# Substitutions in a minibinder against a putative Rhodocyclales sensor histidine kinase

## The starting design

The starting design was a 66-residue minibinder of two helices joined by a loop. Its target was a putative two-component sensor histidine kinase from Rhodocyclales, possibly a single domain of that protein. All structures and binding outcomes described here were computed, not measured.

Target sequence: MRILVIDDDVDGADALAALLTQSGHDVEVAYEGSQALGLSFAAEAAIVDLTMPAMDGFEVARRLRQAYGASLRLIAFSGHDDDVTKRRVKVDFDGYLRKPASLADIYKALQR

Starting binder sequence: SIREAVEELRRQLEDLYRMVERAMERVKRRRDKSERERRSTYYTLGYWREDLEFLIEQAERILAAL

The binder's first helix lay along the target helix running from Val10 to Gln22, and its loop faced the target's acidic Asp8, Asp9 and Asp11. Its second helix covered the target's Pro100 to Leu103. Each trial was compared with the reference, the best design up to that point.

## Trial 1: p.Val6Ile and p.Trp48Phe

Binder Val6 made no lasting target contact, whereas Trp48 sat among target Ala15, Leu16, Leu19, Leu103 and Ile106 and hydrogen-bonded to the Ala101 backbone. The expectation was that the pair would leave binding essentially unchanged. Ile6 stayed clear of the target, and Phe48 kept the hydrophobic contacts without the hydrogen bond. Binder Thr44 now bonded to that backbone, perhaps compensating. The reference was retained.

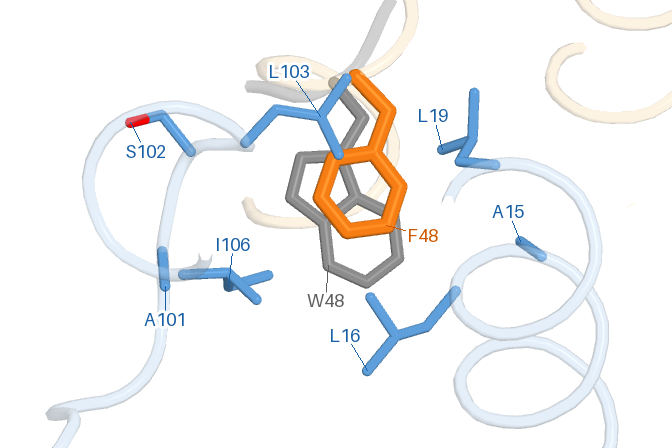
The p.Trp48Phe substitution near target Leu19, Ala101 and Leu103, with the old side chain gray, the new one orange and target residues blue. Dashes in these pictures mark polar contacts in a single prediction; the text counts only contacts that most of the models share.

## Trial 2: p.Lys33Ala and p.Leu52Phe

Binder Lys33 formed a salt bridge with target Asp8 and touched Asp9, while Leu52 rested on target Leu19. Relative to the reference, the variant was predicted to be a far poorer binder. No reliable placement emerged. Either the lost charge or crowding by the phenyl ring could have been responsible.

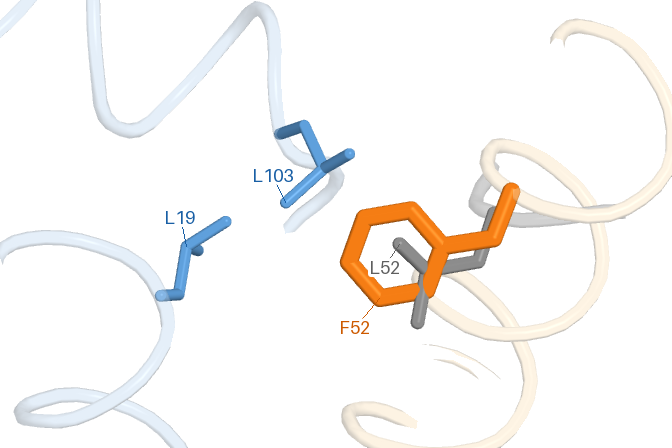
The p.Leu52Phe substitution with target Leu19 and Leu103.

## Trial 3: p.Leu45Gly

Binder Leu45 only grazed target Asp11 and Ala15. What the substitution did to predicted binding was reduce it sharply, leaving no dependable model of the complex. Such faint contacts hardly explained the loss. Glycine favors helices poorly, and the leucine may also have supported the binder's own core.

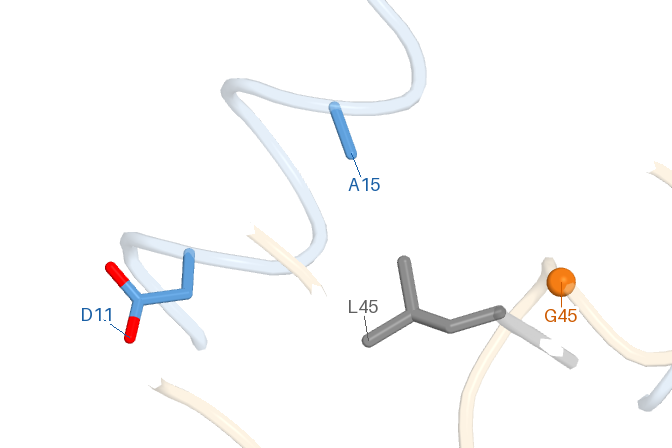
The p.Leu45Gly substitution with target Asp11 and Ala15.

## Trial 4: p.Arg26Tyr and p.Leu45Lys

Binder Arg26 formed a salt bridge with target Asp11, which Leu45 also brushed. Together, the substitutions were expected to weaken binding greatly. The binder's position became uncertain. Tyrosine could not preserve the charge pair, and lysine may have disturbed nonpolar packing, but these effects were not separated.

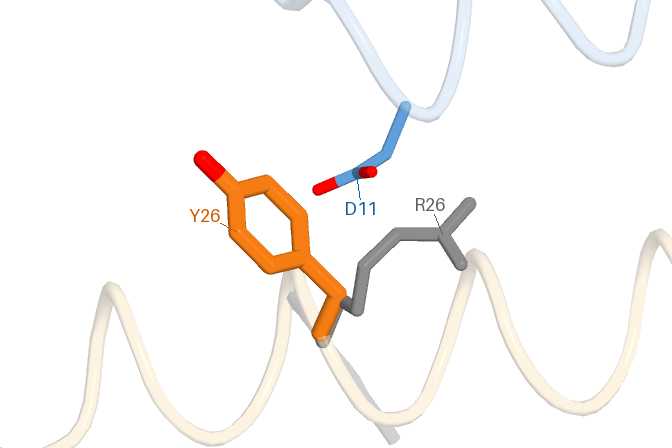
The p.Arg26Tyr substitution near target Asp11, with the variant laid onto the earlier design's pose.

## Trial 5: p.Trp48Gln

Binder Trp48 occupied the target's hydrophobic pocket and bonded to its Ala101 backbone. Glutamine here made a far poorer predicted binder than the reference. It reached only target Leu19 and Leu103 and lacked the hydrogen bond. Since phenylalanine had been tolerated, the loss of a large nonpolar ring was the likely cause.

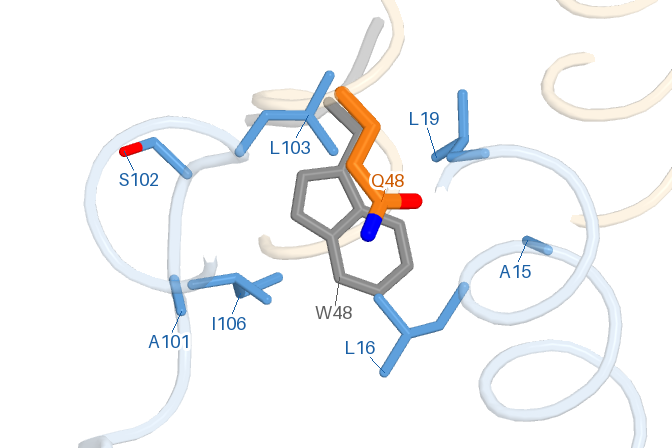
The p.Trp48Gln substitution with target Ala15, Leu16, Leu19, Leu103 and Ile106.

## Trial 6: p.Gln12Leu and p.Asp51Ser

Binder Gln12 hydrogen-bonded to target Gln22, and Asp51 to the backbone of target Leu103. The computed effect of the pair was to reduce binding. Both replacements merely skimmed those partners, and the salt bridge from binder Arg30 to target Asp11 also disappeared. Leucine cannot form side-chain hydrogen bonds and serine was probably too short, so either could have contributed.

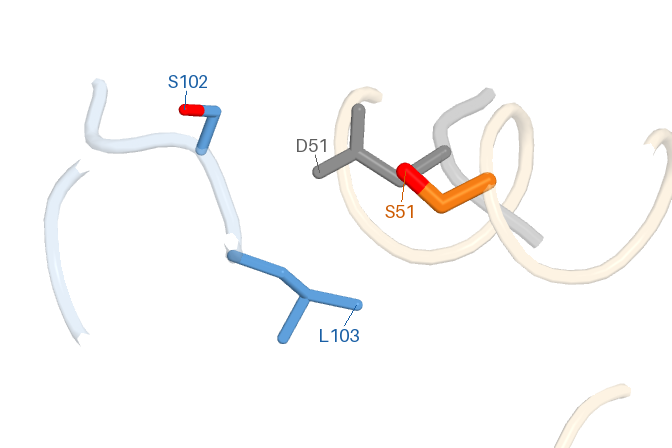
The p.Asp51Ser substitution with target Ser102 and Leu103.

## Trial 7: p.Arg30Gly

Arg30, in the binder's loop, formed salt bridges with target Asp9 and Asp11. The prediction was that glycine would weaken binding. Gly30 had no persistent target contact. Removing a positive charge from beside this acidic patch plausibly accounted for the decline, although added loop flexibility may have mattered too.

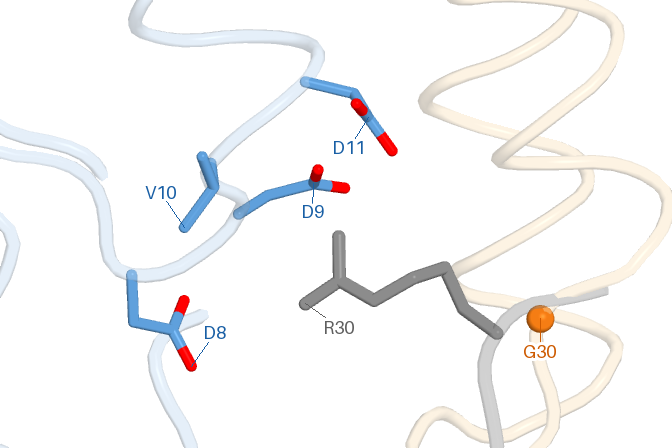
The p.Arg30Gly substitution with target Asp8, Asp9 and Asp11.

## Trial 8: p.Leu13Tyr and p.Ser40Glu

Binder Leu13 had no regular target contact, and Ser40 lightly touched target Gly79 and Lys99. Relative to the reference, the pair made a better predicted binder and was carried forward. Glu40 formed a salt bridge with target Lys99, despite lying near the like-charged target Asp49, while Tyr13 just reached target Gln22. Binder Trp48 also gained contact with target Phe77. The salt bridge was a plausible source of the gain, but neither substitution was tested alone.

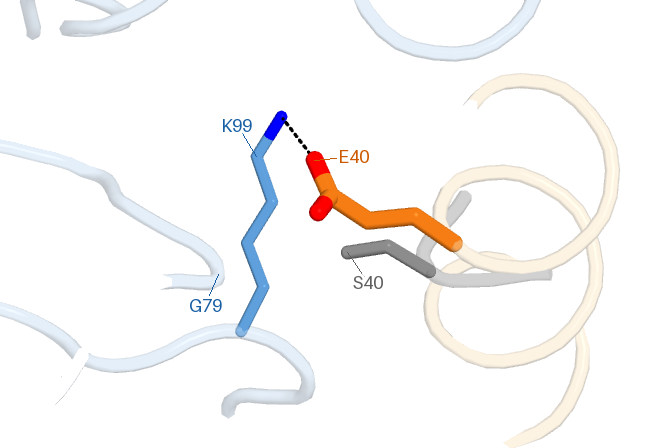
The p.Ser40Glu substitution with target Gly79 and Lys99.

## Trial 9: p.Leu16Val and p.Leu45Lys

In the new reference, binder Leu16 lay against target Ala18, Leu19 and Gln22, and Leu45 still skirted target Asp11 and Ala15. The modelled effect was a severe reduction in binding, with no trustworthy pose. Every replacement of Leu45 had now accompanied a large loss, which cast suspicion on the lysine, though the shorter valine could also have loosened packing.

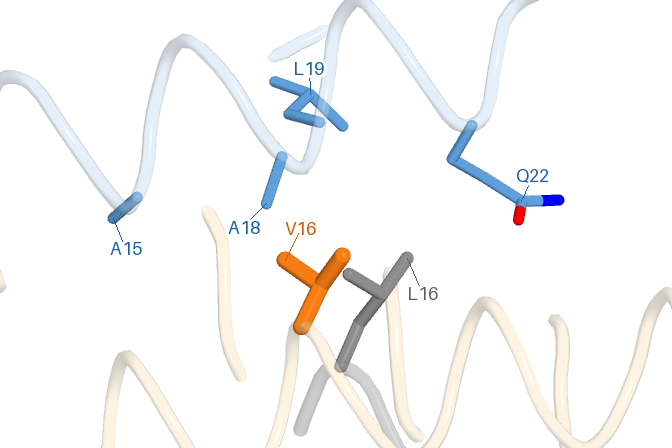
The p.Leu16Val substitution with target Ala15, Ala18, Leu19 and Gln22.

## Trial 10: p.Arg36Asn

Binder Arg36, initially hydrogen-bonded to target His80, only brushed it in the reference. Asparagine was expected to leave binding much as it was. Asn36 made no sustained contact, suggesting that this peripheral interaction had contributed little. The substitution was not kept.

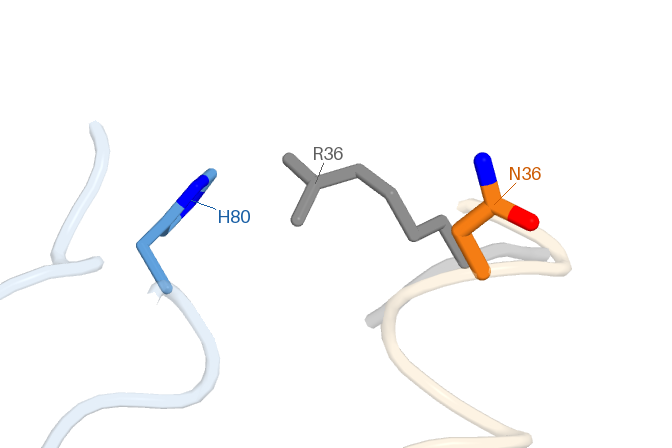
The p.Arg36Asn substitution with target His80.

## Trial 11: p.Ala23Ile and p.Leu52Lys

Binder Ala23 lay at the edge of contact with target Asp11, and Leu52 leaned on target Leu19. The variant was predicted to be a far poorer binder than the reference and could not be placed with confidence. Isoleucine may have crowded the target helix, or lysine may have brought charge onto a nonpolar surface.

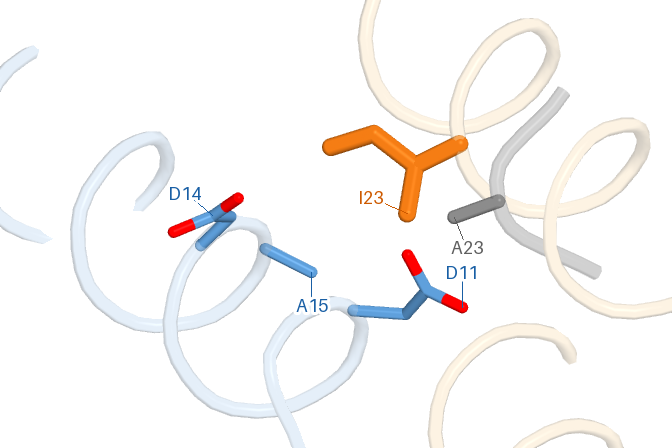
The p.Ala23Ile substitution with target Asp11, Asp14 and Ala15.

## Trial 12: p.Glu37Asp

Binder Glu37 sat close to target Asp8, another negative charge. What the substitution did to computed binding was essentially nothing, and the reference stood. The shorter Asp37 withdrew from target Asp8 but grazed Asp9. Any repulsion was presumably weak or simply relocated.

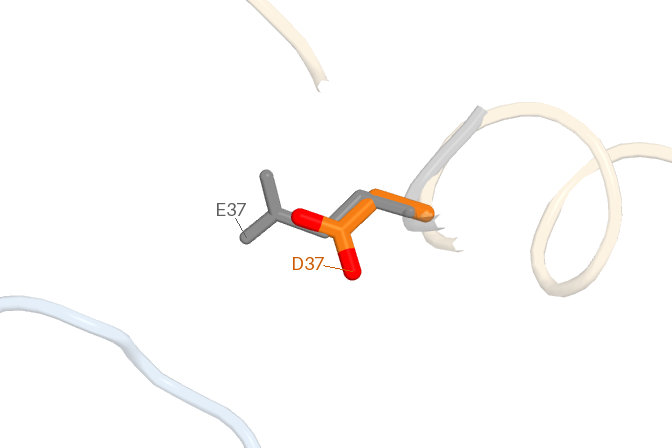
The p.Glu37Asp substitution, with no target residue close enough to be drawn.

## Trial 13: p.Leu16Ala and p.Arg26Phe

Binder Leu16 covered target Ala18, Leu19 and Gln22, while Arg26 paired with target Asp11. The pair was expected to weaken binding substantially. Binder Ala16 scarcely reached the target helix, Phe26 only brushed target Asp9, and Trp48 lost contact with target Phe77. Reduced packing and the missing salt bridge were both credible causes.

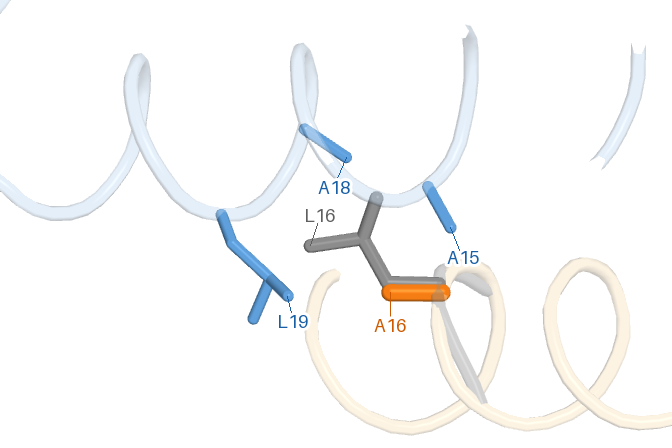
The p.Leu16Ala substitution near target Ala15, Ala18 and Leu19, with the old binder laid onto the new pose.

## Trial 14: p.Ala23Asn

Binder Ala23 made only marginal contact with target Asp11. Asparagine made a better predicted binder, and the variant became the reference. Asn23 settled against target Asp11 and hydrogen-bonded to its backbone, while binder Tyr13 packed more fully on target Gln22. A compact amide apparently suited this site, supplying a polar bond without much bulk.

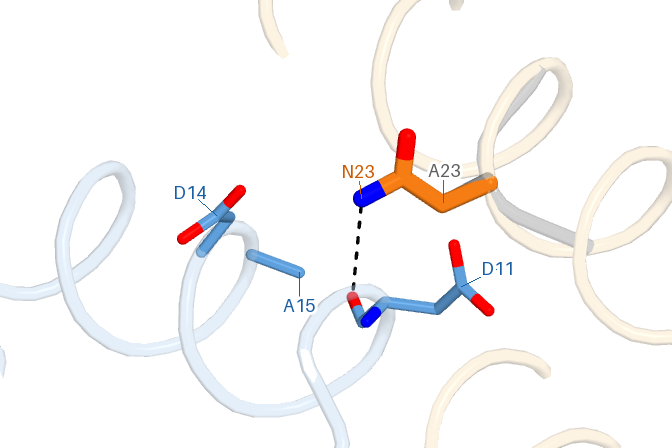
The p.Ala23Asn substitution with target Asp11, Asp14 and Ala15.

## Trial 15: p.Ala59Val

Ala59, on the binder's second helix, had no consistent contact with the target. The substitution had practically no effect on predicted binding and was not adopted. Val59 likewise stayed outside the interface, which probably explained the indifference.

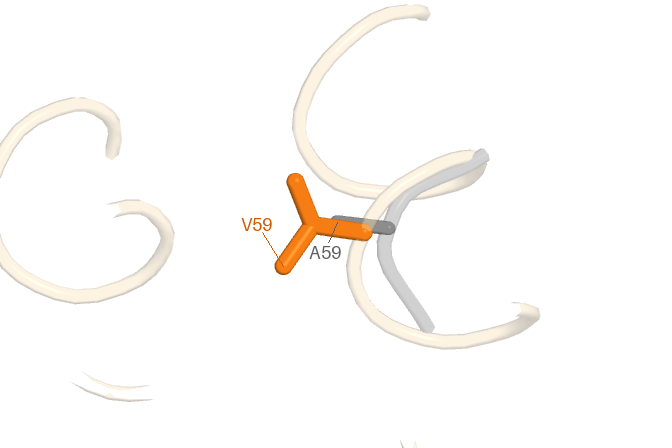
The p.Ala59Val substitution, with no target residue near enough to be shown.

## Trial 16: p.Trp48Phe

Binder Trp48 now touched target Phe77 alongside its original pocket partners and still bonded to the target's Ala101 backbone. Phenylalanine, introduced alone, was expected to weaken binding. It kept most pocket contacts but lost both of those interactions, and binder Glu40 lost its salt bridge to target Lys99. Binder Thr44 again bonded to target Ala101. The starting design had neither the Phe77 contact nor that salt bridge to lose, which might explain its earlier tolerance.

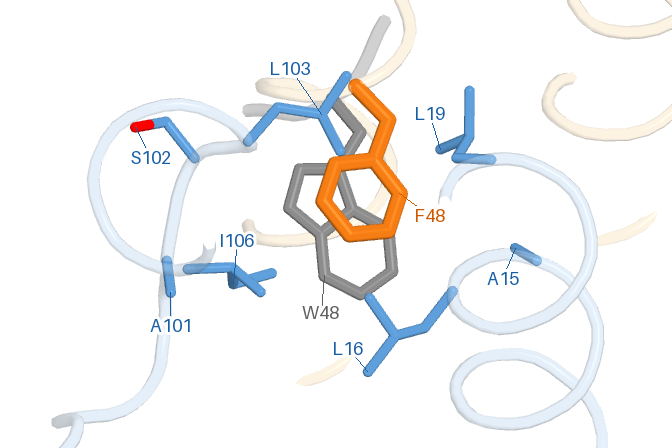
The p.Trp48Phe substitution with target Leu16, Leu19, Ala101 and Leu103.

## Trial 17: p.Gln12Glu and p.Trp48Phe

Binder Gln12 hydrogen-bonded to target Gln22, and Trp48 filled the target's pocket. Relative to the reference, the pair made a poorer predicted binder. Glu12 preserved its hydrogen bond, whereas the Phe48 contacts and the lost salt bridge to target Lys99 mirrored the preceding trial. Phenylalanine therefore seemed sufficient to explain the decline.

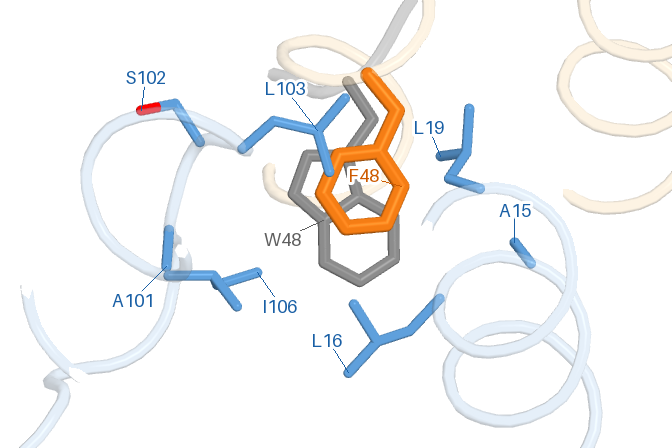
The p.Trp48Phe substitution with target Ala15, Ala101, Ser102 and Ile106.

## Trial 18: p.Asn23Phe

Binder Asn23 rested on target Asp11 and bonded to its backbone. The computed effect of phenylalanine was a steep reduction in binding. The ring spread across target Asp11, Asp14 and Ala15 without the hydrogen bond, and binder Tyr13 lost its packing on target Gln22. Alanine had also lacked that bond, so bulky nonpolar material against an acidic surface was probably an additional penalty.

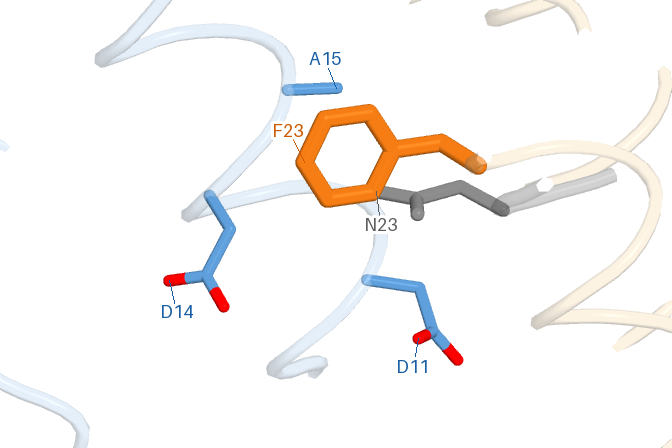
The p.Asn23Phe substitution with target Asp11, Asp14 and Ala15.

## The resulting design and the target's preferences

The best design came from trial 14 and carried p.Leu13Tyr, p.Ala23Asn and p.Ser40Glu. It was predicted to bind far better than the starting design, with a confidently modelled interface.

Final binder sequence: SIREAVEELRRQYEDLYRMVERNMERVKRRRDKSERERRETYYTLGYWREDLEFLIEQAERILAAL

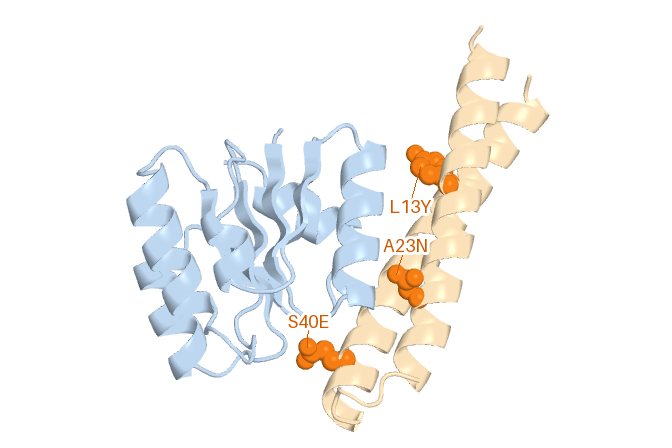
The whole final complex, with the target pale blue, the binder pale orange and side chains differing from the start shown as orange spheres.

The predictions favored a large aromatic residue, preferably tryptophan, at binder position 48, filling the target pocket around Leu16, Leu19, Phe77, Leu103 and Ile106. They also favored leucine at binder position 45, despite its slight target contact. Leucines at binder positions 16 and 52 covered target Leu19 and appeared worth keeping, although they were changed only in pairs.

Around this center, the models favored complementary polar groups. The target's acidic patch was met by binder Arg30 and, on less direct evidence, Arg26 and Lys33, while asparagine at binder position 23 bonded to the target's Asp11 backbone. Paired trials also supported binder Glu40 opposite target Lys99, Tyr13 and Gln12 beside target Gln22, and Asp51 at the target's Leu103 backbone.

The changes most clearly disfavored in the predictions were glycine at binder positions 30 and 45, glutamine at 48 and a bulky hydrophobic ring at 23. The substitutions tried at binder positions 36, 37 and 59 made little predicted difference.